Client: The site on my target, a GIY-YIG domain-containing protein from unclassified Candidatus Aminicenantes, mixes greasy side chains with charged and polar ones. How does a 73-residue minibinder cover the first kind while accommodating the second?

Target: MEKYSPYLLEKIRDKVPASGIYLLVLHLTRDSRLLMGRRGLINFPQGYYLYVGRAKKNLLSRLKHHLVQPTKPHWHIDYFRAKAQLKGIWLTNQTLAEDLPTAECTLAEKLRSFSATHLPQLTKLGSSDCGCPGHFIYWGKNYRKISSFLSRANYLRRIDDGLLF

Starting binder: MSEIERLLEKILKAKSQEEAEKYAKKLSKYSEKEIDKEIEKVVKGKREGKKKLKRKLALALIVVGLILAHENQ

Predicted complex (target, then binder):
Amino acid sequence: MEKYSPYLLEKIRDKVPASGIYLLVLHLTRDSRLLMGRRGLINFPQGYYLYVGRAKKNLLSRLKHHLVQPTKPHWHIDYFRAKAQLKGIWLTNQTLAEDLPTAECTLAEKLRSFSATHLPQLTKLGSSDCGCPGHFIYWGKNYRKISSFLSRANYLRRIDDGLLF
Amino acid sequence: MSEIERLLEKILKAKSQEEAEKYAKKLSKYSEKEIDKEIEKVVKGKREGKKKLKRKLALALIVVGLILAHENQ
């Protein structure tokens, strides 16, 4: 089980509102076939993924949950996080907190439209509570492509300060 | 309705990525400060639905940021 420094946790705590939409940057170091709960075995190519999630309240608690690789997965993201390295945590601005489900799905769809590679096996993954095509987005093998893209997005902010790599 | 508000609405309602990029380019001639100022004017002028309108416009701004980030790769 990964341990995170108290410094990282304290820096995240100061930056996290009570609710909101968040983005996780996740890395699989090799092509993997992962058991994704009731979706069964899904083939994931090596590389970087963007996950869009939300917390109606206790956003900090939700982010702390993602900081540690789970032993008892509950959500689709938990099954993936059990095998993937967490490389970054990003938040949207605070005004979206009031309409989280619609805004979450809109952002996921727009982010998917900007990714270079469509993976049909990711369809509907992580979207059990909505009708959108899914909250997992493959971004390719080059970290700089996703990290530079997110850094140029004016209304997203990185909260881990690079301490996750 | 101001040009900024109109463009943000069109970006949210766009039916293709090409259409959304067209409107985002038009919006990019305004500074972030000008856009924020105009949004506050629009929200301040309404009694009912202020929170809902503010959320919609904030979402549109995030989408614009993503579009422009993509175009500048």

Consultant: It starts by laying its fourth helix across the site. The binder's Ile62 and Leu66 meet hydrophobic target residues such as Leu96, Leu107, Leu111 and Phe149, while its Arg55 lies by an acidic loop. All structures and outcomes here are computer predictions, with no measurement behind them. Each step is compared with the reference, the best design up to that point.

Client: With Glu32→Leu, Ala69→Leu and Asn72→His together, is the binder less sticky?

Consultant: Yes, it is predicted to be less sticky. In the reference, Glu32 rests against the target's Tyr155, Ala69 nestles among Phe149, Arg152 and Ala153, and Asn72 grazes Arg152. The variant has no reliable placement, so no single substitution can be blamed. The starting design stays.

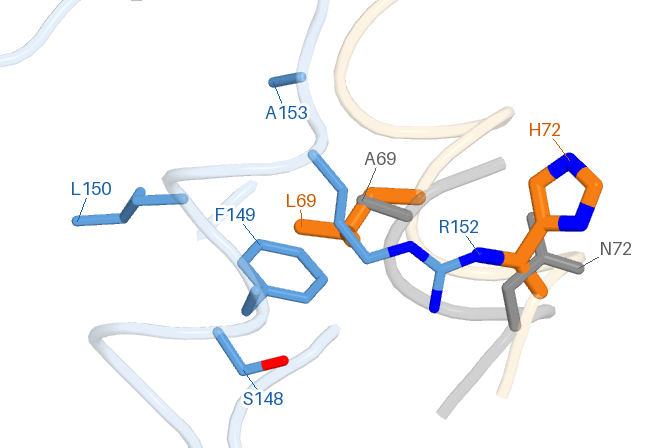
Ala69→Leu and Asn72→His near the target's Phe149, Arg152 and Ala153, with old side chains gray, new ones orange and target residues blue. Throughout, dashed lines are the polar contacts of just the one model drawn; the text goes by what most predictions agree on, which may be fewer bonds.

Client: What's the likely effect of Ala58→Leu?

Consultant: Likely no real change in binding. Alanine only brushes the target's Thr95 and Leu96, while leucine reaches Gln94. A greasy side chain probably earns little against that polar loop residue, and alanine is kept.

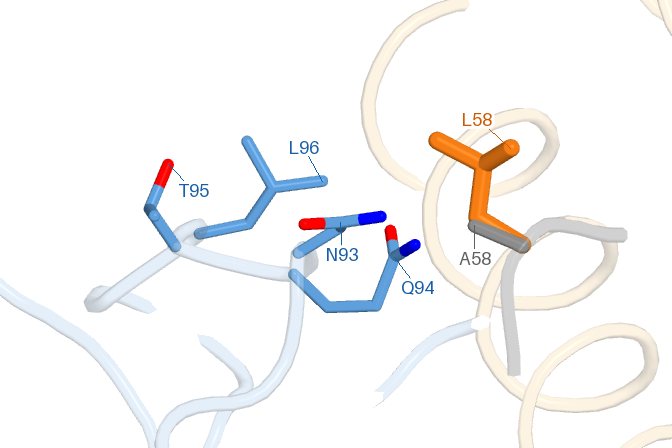
Ala58→Leu beside the target's Gln94, Thr95 and Leu96.

Client: How would you characterise Arg55→Lys?

Consultant: Neutral: predicted binding is essentially unaltered. Arginine lies against the target's Glu98 and Asp99, forming a salt bridge with Glu98. Lysine touches Leu96 and bridges to Asp99 instead. One charge pair seems as good as the other, so the reference stands.

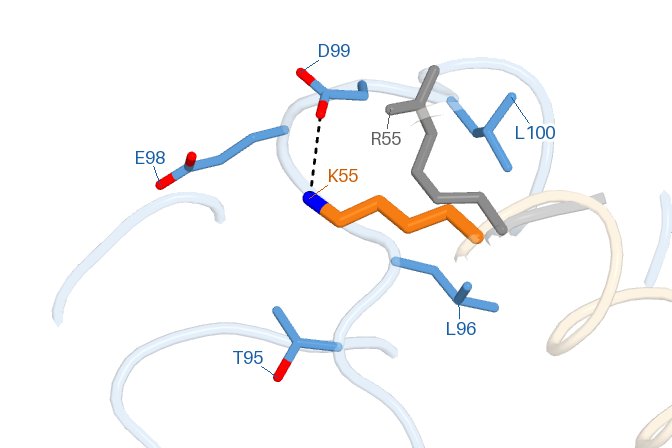
Arg55→Lys near the target's Leu96, Glu98 and Asp99.

Client: If His70→Trp were the only difference, would binding remain the same?

Consultant: Yes, it is expected to stay about the same. Histidine leans on the target's Phe114, and the larger ring also reaches Phe149. The binder's Ile62 picks up Gln94, but its Leu66 loses Phe114, so gains and losses may cancel. Histidine stays.

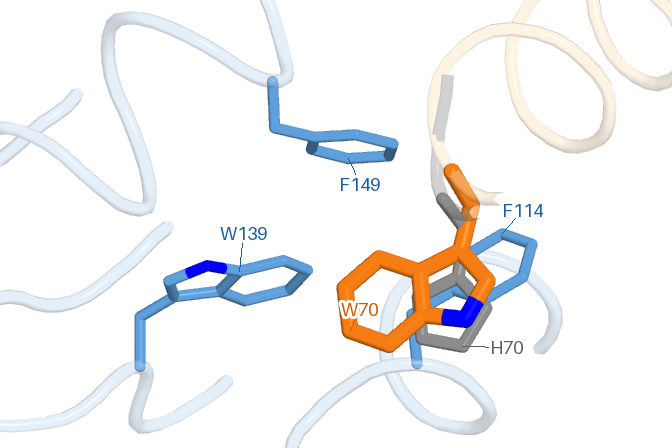
His70→Trp with the target's Phe114, Trp139 and Phe149.

Client: Is Arg55→Phe an improvement on the reference?

Consultant: Yes, a predicted improvement. The salt bridge goes, but the ring still lies along the target's Glu98 and Asp99 and adds Leu96 and Ala103. The binder's Ile62 also gains Gln94, and its Leu66 gains Leu156. Covering nonpolar surface plausibly pays more than a charge pair that competes with water. This becomes the reference.

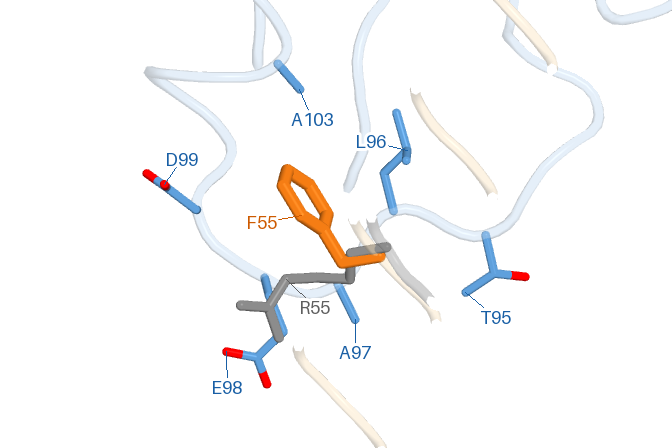
Arg55→Phe among the target's Leu96, Glu98, Asp99 and Ala103.

Client: Does combining Phe55→Gln, Leu66→Pro and Ala69→Val lose affinity?

Consultant: Yes, a great deal is predicted to be lost, and the model finds no convincing complex. The variant gives up the ring at 55, the leucine that meets the target's Lys110, Leu111, Phe149 and Leu156, and the small residue at 69. Proline also tends to break helices, but the effects cannot be separated. None is kept.

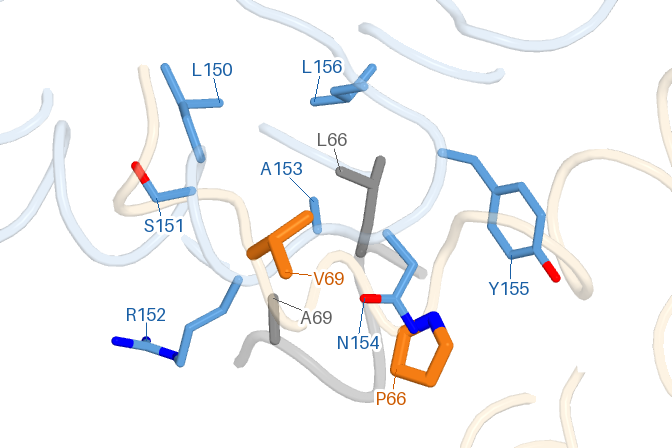
Leu66→Pro and Ala69→Val laid onto the earlier design's pose, near the target's Arg152, Ala153 and Leu156.

Client: Does Phe55→Leu make the binder less sticky?

Consultant: Yes, far less sticky in the prediction. Leucine keeps the target's Leu96 and Glu98 and finds Leu100, but lets go of Asp99 and Ala103. The binder's Leu66 also loses Lys110 and Leu156. Being hydrophobic is apparently not enough here, and phenylalanine stays.

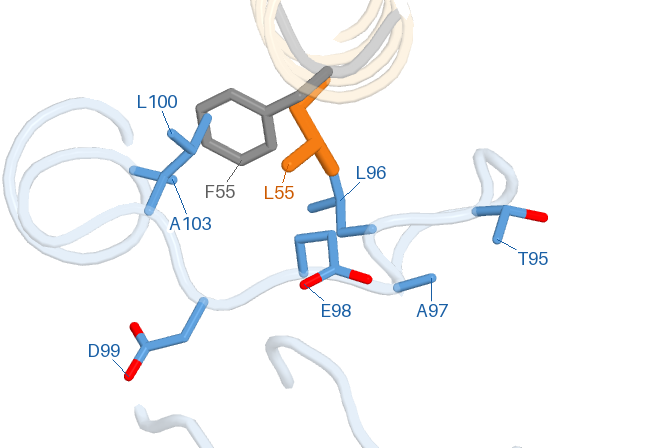
Phe55→Leu near the target's Leu96, Glu98, Leu100 and Ala103.

Client: What should I expect from Phe55→Val?

Consultant: Likely a loss in binding. Of the ring's partners, short valine retains only Leu96. The binder's Ile62 also parts from the target's Leu96 and Leu107, and its Leu66 from Lys110. Poor reach may be the cause, though the contacts don't explain why leucine fares worse still. The reference is unchanged.

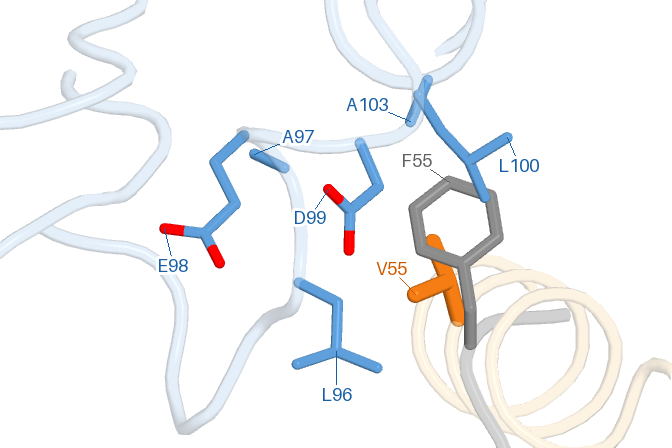
Phe55→Val with the target's Leu96, Glu98, Asp99 and Ala103.

Client: How do you rate Leu59→Glu, Leu66→Arg and Ile67→Phe together?

Consultant: Very unfavourable: predicted binding suffers badly. In the reference, Leu59 covers the target's Ala103, Thr106 and Leu107, Leu66 sits against Leu111 and Phe149, and Ile67 meets Phe114. The variant has no dependable pose. Burying charges on that greasy surface is a plausible cost, though no substitution is isolated. All are dropped.

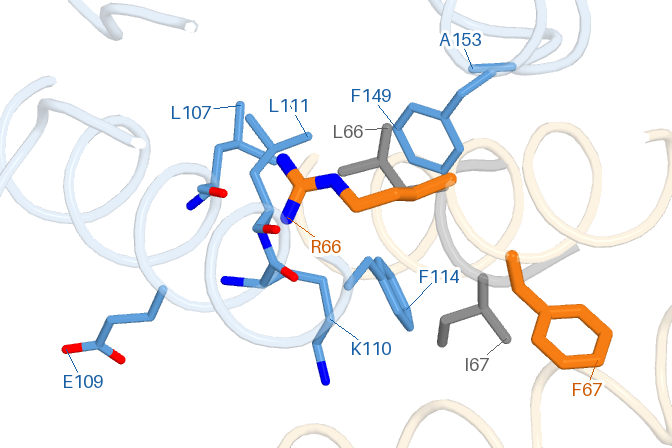
Leu66→Arg and Ile67→Phe laid onto the earlier design's pose, by the target's Leu111, Phe114 and Phe149.

Client: With Leu61→His alone, would binding hold steady?

Consultant: No, it is predicted to decrease. Leucine lies against the target's Tyr155. Histidine keeps that contact and adds a hydrogen bond to it, while the binder's Leu66 loses Lys110. The new bond may not repay the cost of taking a polar ring out of water. Leucine remains.

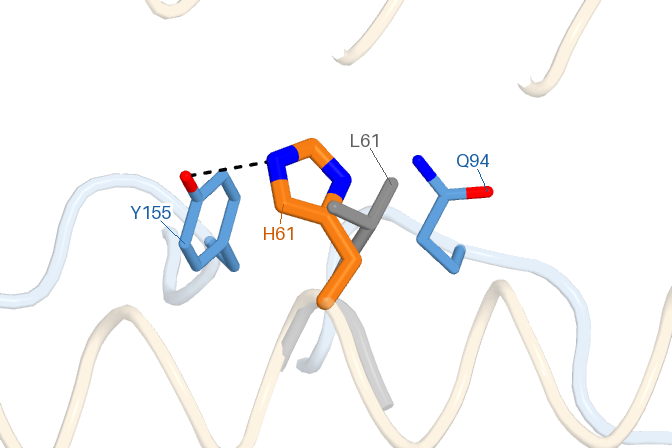
Leu61→His beside the target's Gln94 and Tyr155.

Client: Does Lys51→Glu improve on the reference?

Consultant: Yes, modelled binding improves. Lysine rests on the target's Glu98, whereas glutamate hardly reaches it. The contacts don't explain the gain, since swapping an opposite charge for a like one would ordinarily hurt. The variant is the new reference.

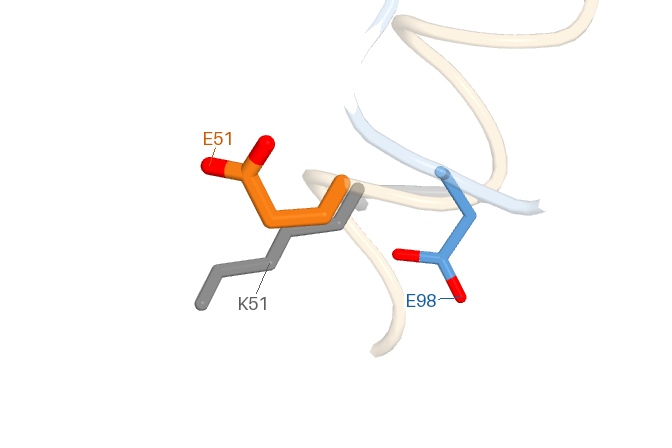
Lys51→Glu near the target's Glu98.

Client: Do Glu9→Arg, Glu38→His and Leu68→Ile together cost affinity?

Consultant: No, the binder is predicted to gain affinity. None of these positions touches the target consistently, before or after. Elsewhere, the binder's Glu32 gains a hydrogen bond to Asn93, its Asp36 gains one to Gln94, and its Ile67 meets Lys110. The helices may settle slightly differently, but no one substitution can take the credit. All three are carried forward.

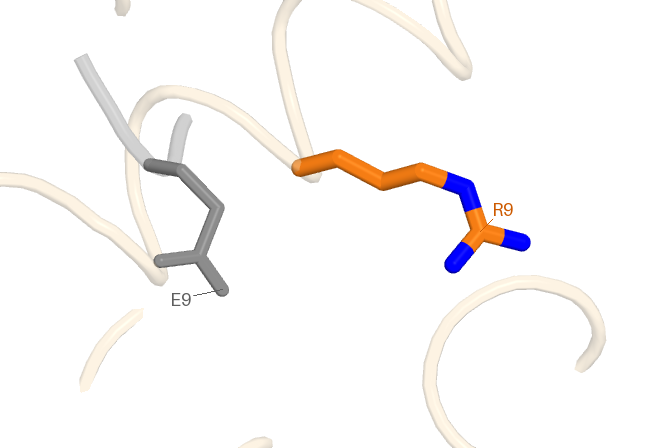
Glu9→Arg with the old binder laid onto the new pose, and no target residue close enough to be drawn.

Client: Is the binder less sticky with His70→Ile?

Consultant: Yes, it is expected to be much less sticky. Isoleucine touches the target's Phe114 and Phe149, as histidine now does. But the binder's Phe55 loses Glu98 and Thr102 and its Ile62 loses Leu96, while its Gln17 gains Thr106 and its Leu66 gains Phe114. Since tryptophan was tolerated, a flat ring may seat the helix better than a branched chain. Histidine is retained.

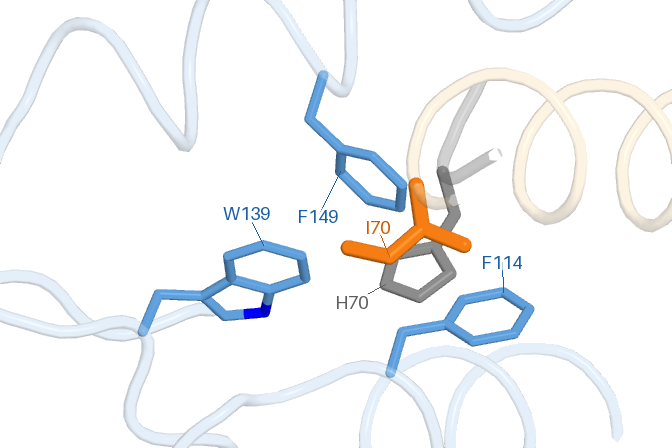
His70→Ile against the target's Phe114 and Phe149.

Client: What is Leu61→Tyr likely to do?

Consultant: Likely a large loss in binding. Leucine's contact with the target's Tyr155 gives way to a complex too uncertain to read. Taken with histidine, this suggests that a polar ring fits poorly here, and a bulkier one worse. The reference holds.

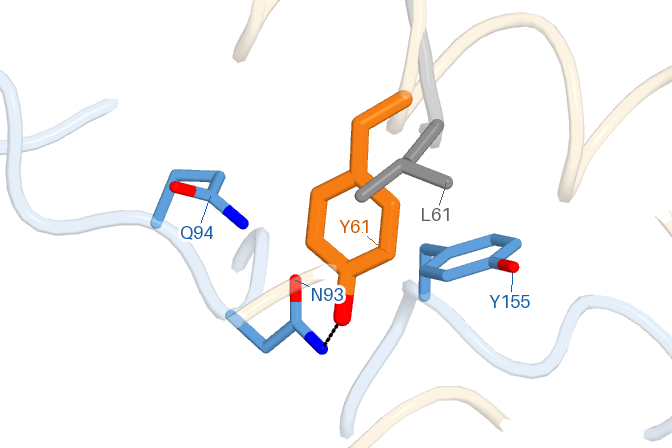
Leu61→Tyr near the target's Asn93, Gln94 and Tyr155.

Client: How would you describe the effect of Ile35→Leu?

Consultant: Neutral: computed binding hardly moves. Both side chains just skim the target's Tyr155, and the binder's Glu32 loses its contact with Asn154. A swap between similar residues at the rim probably matters little. Isoleucine stays.

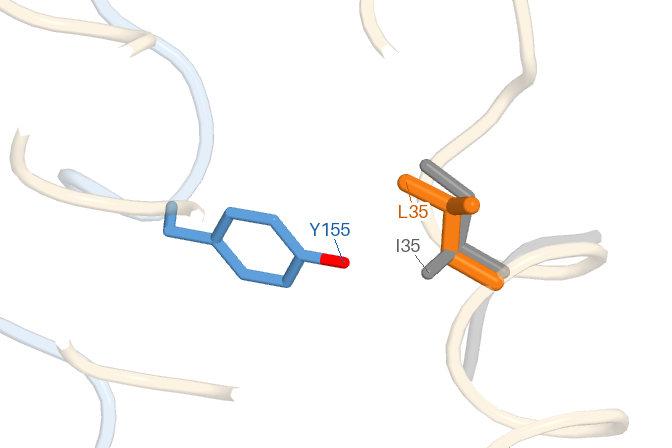
Ile35→Leu beside the target's Tyr155.

Client: If only Phe55→Met changed, would binding be the same?

Consultant: No, the prediction is that it would fall. Methionine keeps the target's Leu96, Glu98 and Ala103 but misses Asp99 and Thr102. The binder's Lys52 also loses Glu98, and its His70 loses Phe149. Like leucine and valine, the flexible chain seems unable to match a broad, rigid ring, so phenylalanine is kept.

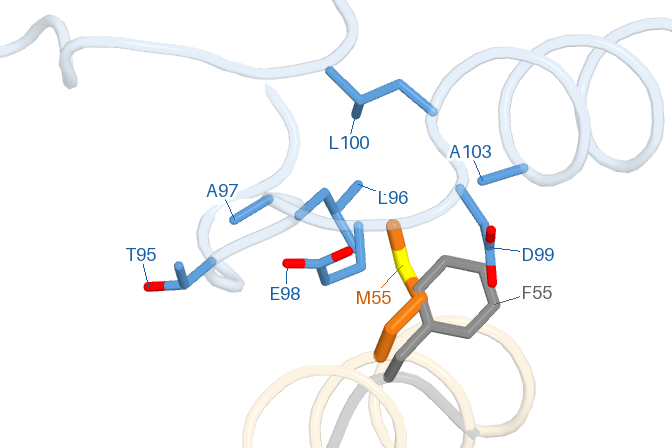
Phe55→Met among the target's Leu96, Glu98, Asp99 and Ala103.

Client: Is Ala69→Leu by itself an improvement?

Consultant: No, it is a long way backward in predicted binding. Leucine meets the same target residues as alanine, Phe149, Arg152 and Ala153, but the backbone hydrogen bond with Arg152 disappears. The binder's Leu66 gains Phe114, yet its Asp36 loses hydrogen bonds to Gln94 and Tyr155, and its Phe55 loses Thr102. The extra bulk probably wedges the partners apart. Alanine stays.

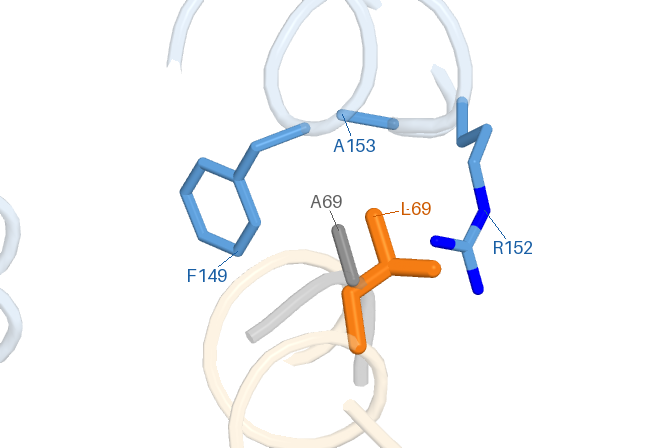
Ala69→Leu against the target's Phe149, Arg152 and Ala153.

Client: Does Ala69→Val lose affinity?

Consultant: Yes, predicted affinity drops sharply. Alanine's close fit against the target's Phe149, Arg152 and Ala153 is replaced by no trustworthy pose at all. Even valine appears too large, and its branching also suits a helix less well. It is not adopted.

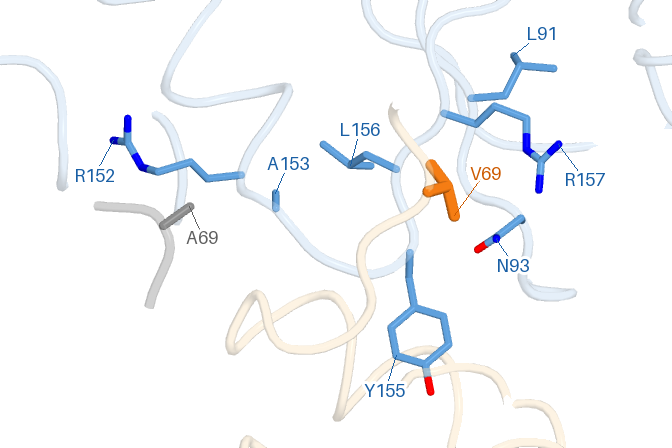
Ala69→Val laid onto the earlier design's pose, near the target's Arg152, Ala153 and Tyr155.

Client: Which design comes out best overall?

Consultant: The one carrying Arg55→Phe, Lys51→Glu, Glu9→Arg, Glu38→His and Leu68→Ile. Its predicted binding is far better than the starting design's, and its interface is modelled with confidence.

Final binder: MSEIERLLRKILKAKSQEEAEKYAKKLSKYSEKEIDKHIEKVVKGKREGKEKLKFKLALALIVVGLIIAHENQ

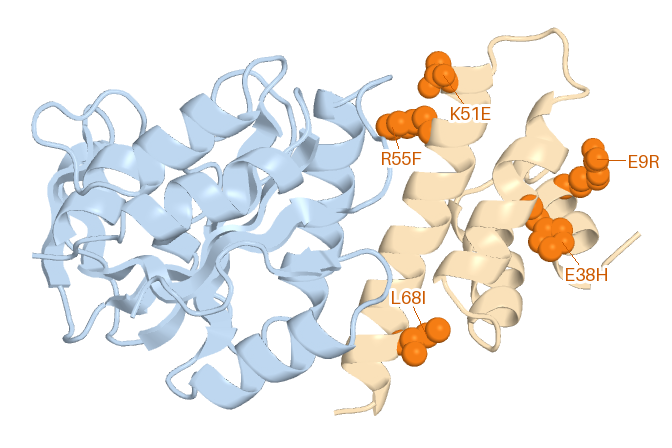
The whole final complex, with the target pale blue, the binder pale orange and side chains that differ from the start as orange spheres.

Client: So what does this target want from a binder?

Consultant: The predictions favour a helix with a nonpolar middle, in which the binder's Leu59, Ile62, Val63, Leu66 and Ile67 cover the target surface around Leu107, Lys110, Leu111, Phe114 and Phe149. None of those is varied alone, so the case for them rests mainly on their contacts.

The evidence is more direct for phenylalanine at binder position 55, spanning the target's Leu96 to Ala103, and alanine at 69, allowing a close approach to Arg152. Leucine is favoured at 61 against Tyr155, and a flat ring such as histidine at 70 against Phe114 and Phe149. At the rim, the binder's Glu32 and Asp36 hydrogen-bond to the target's Asn93, Gln94 and Tyr155, and glutamate outdoes lysine at binder position 51 for reasons that remain unclear.

The predictions argue against aliphatic replacements for the rings at 55 and 70, polar rings at 61, added bulk at 69 and, more tentatively, charges or proline in the nonpolar middle. Fit appears to matter more than simply adding hydrophobic surface.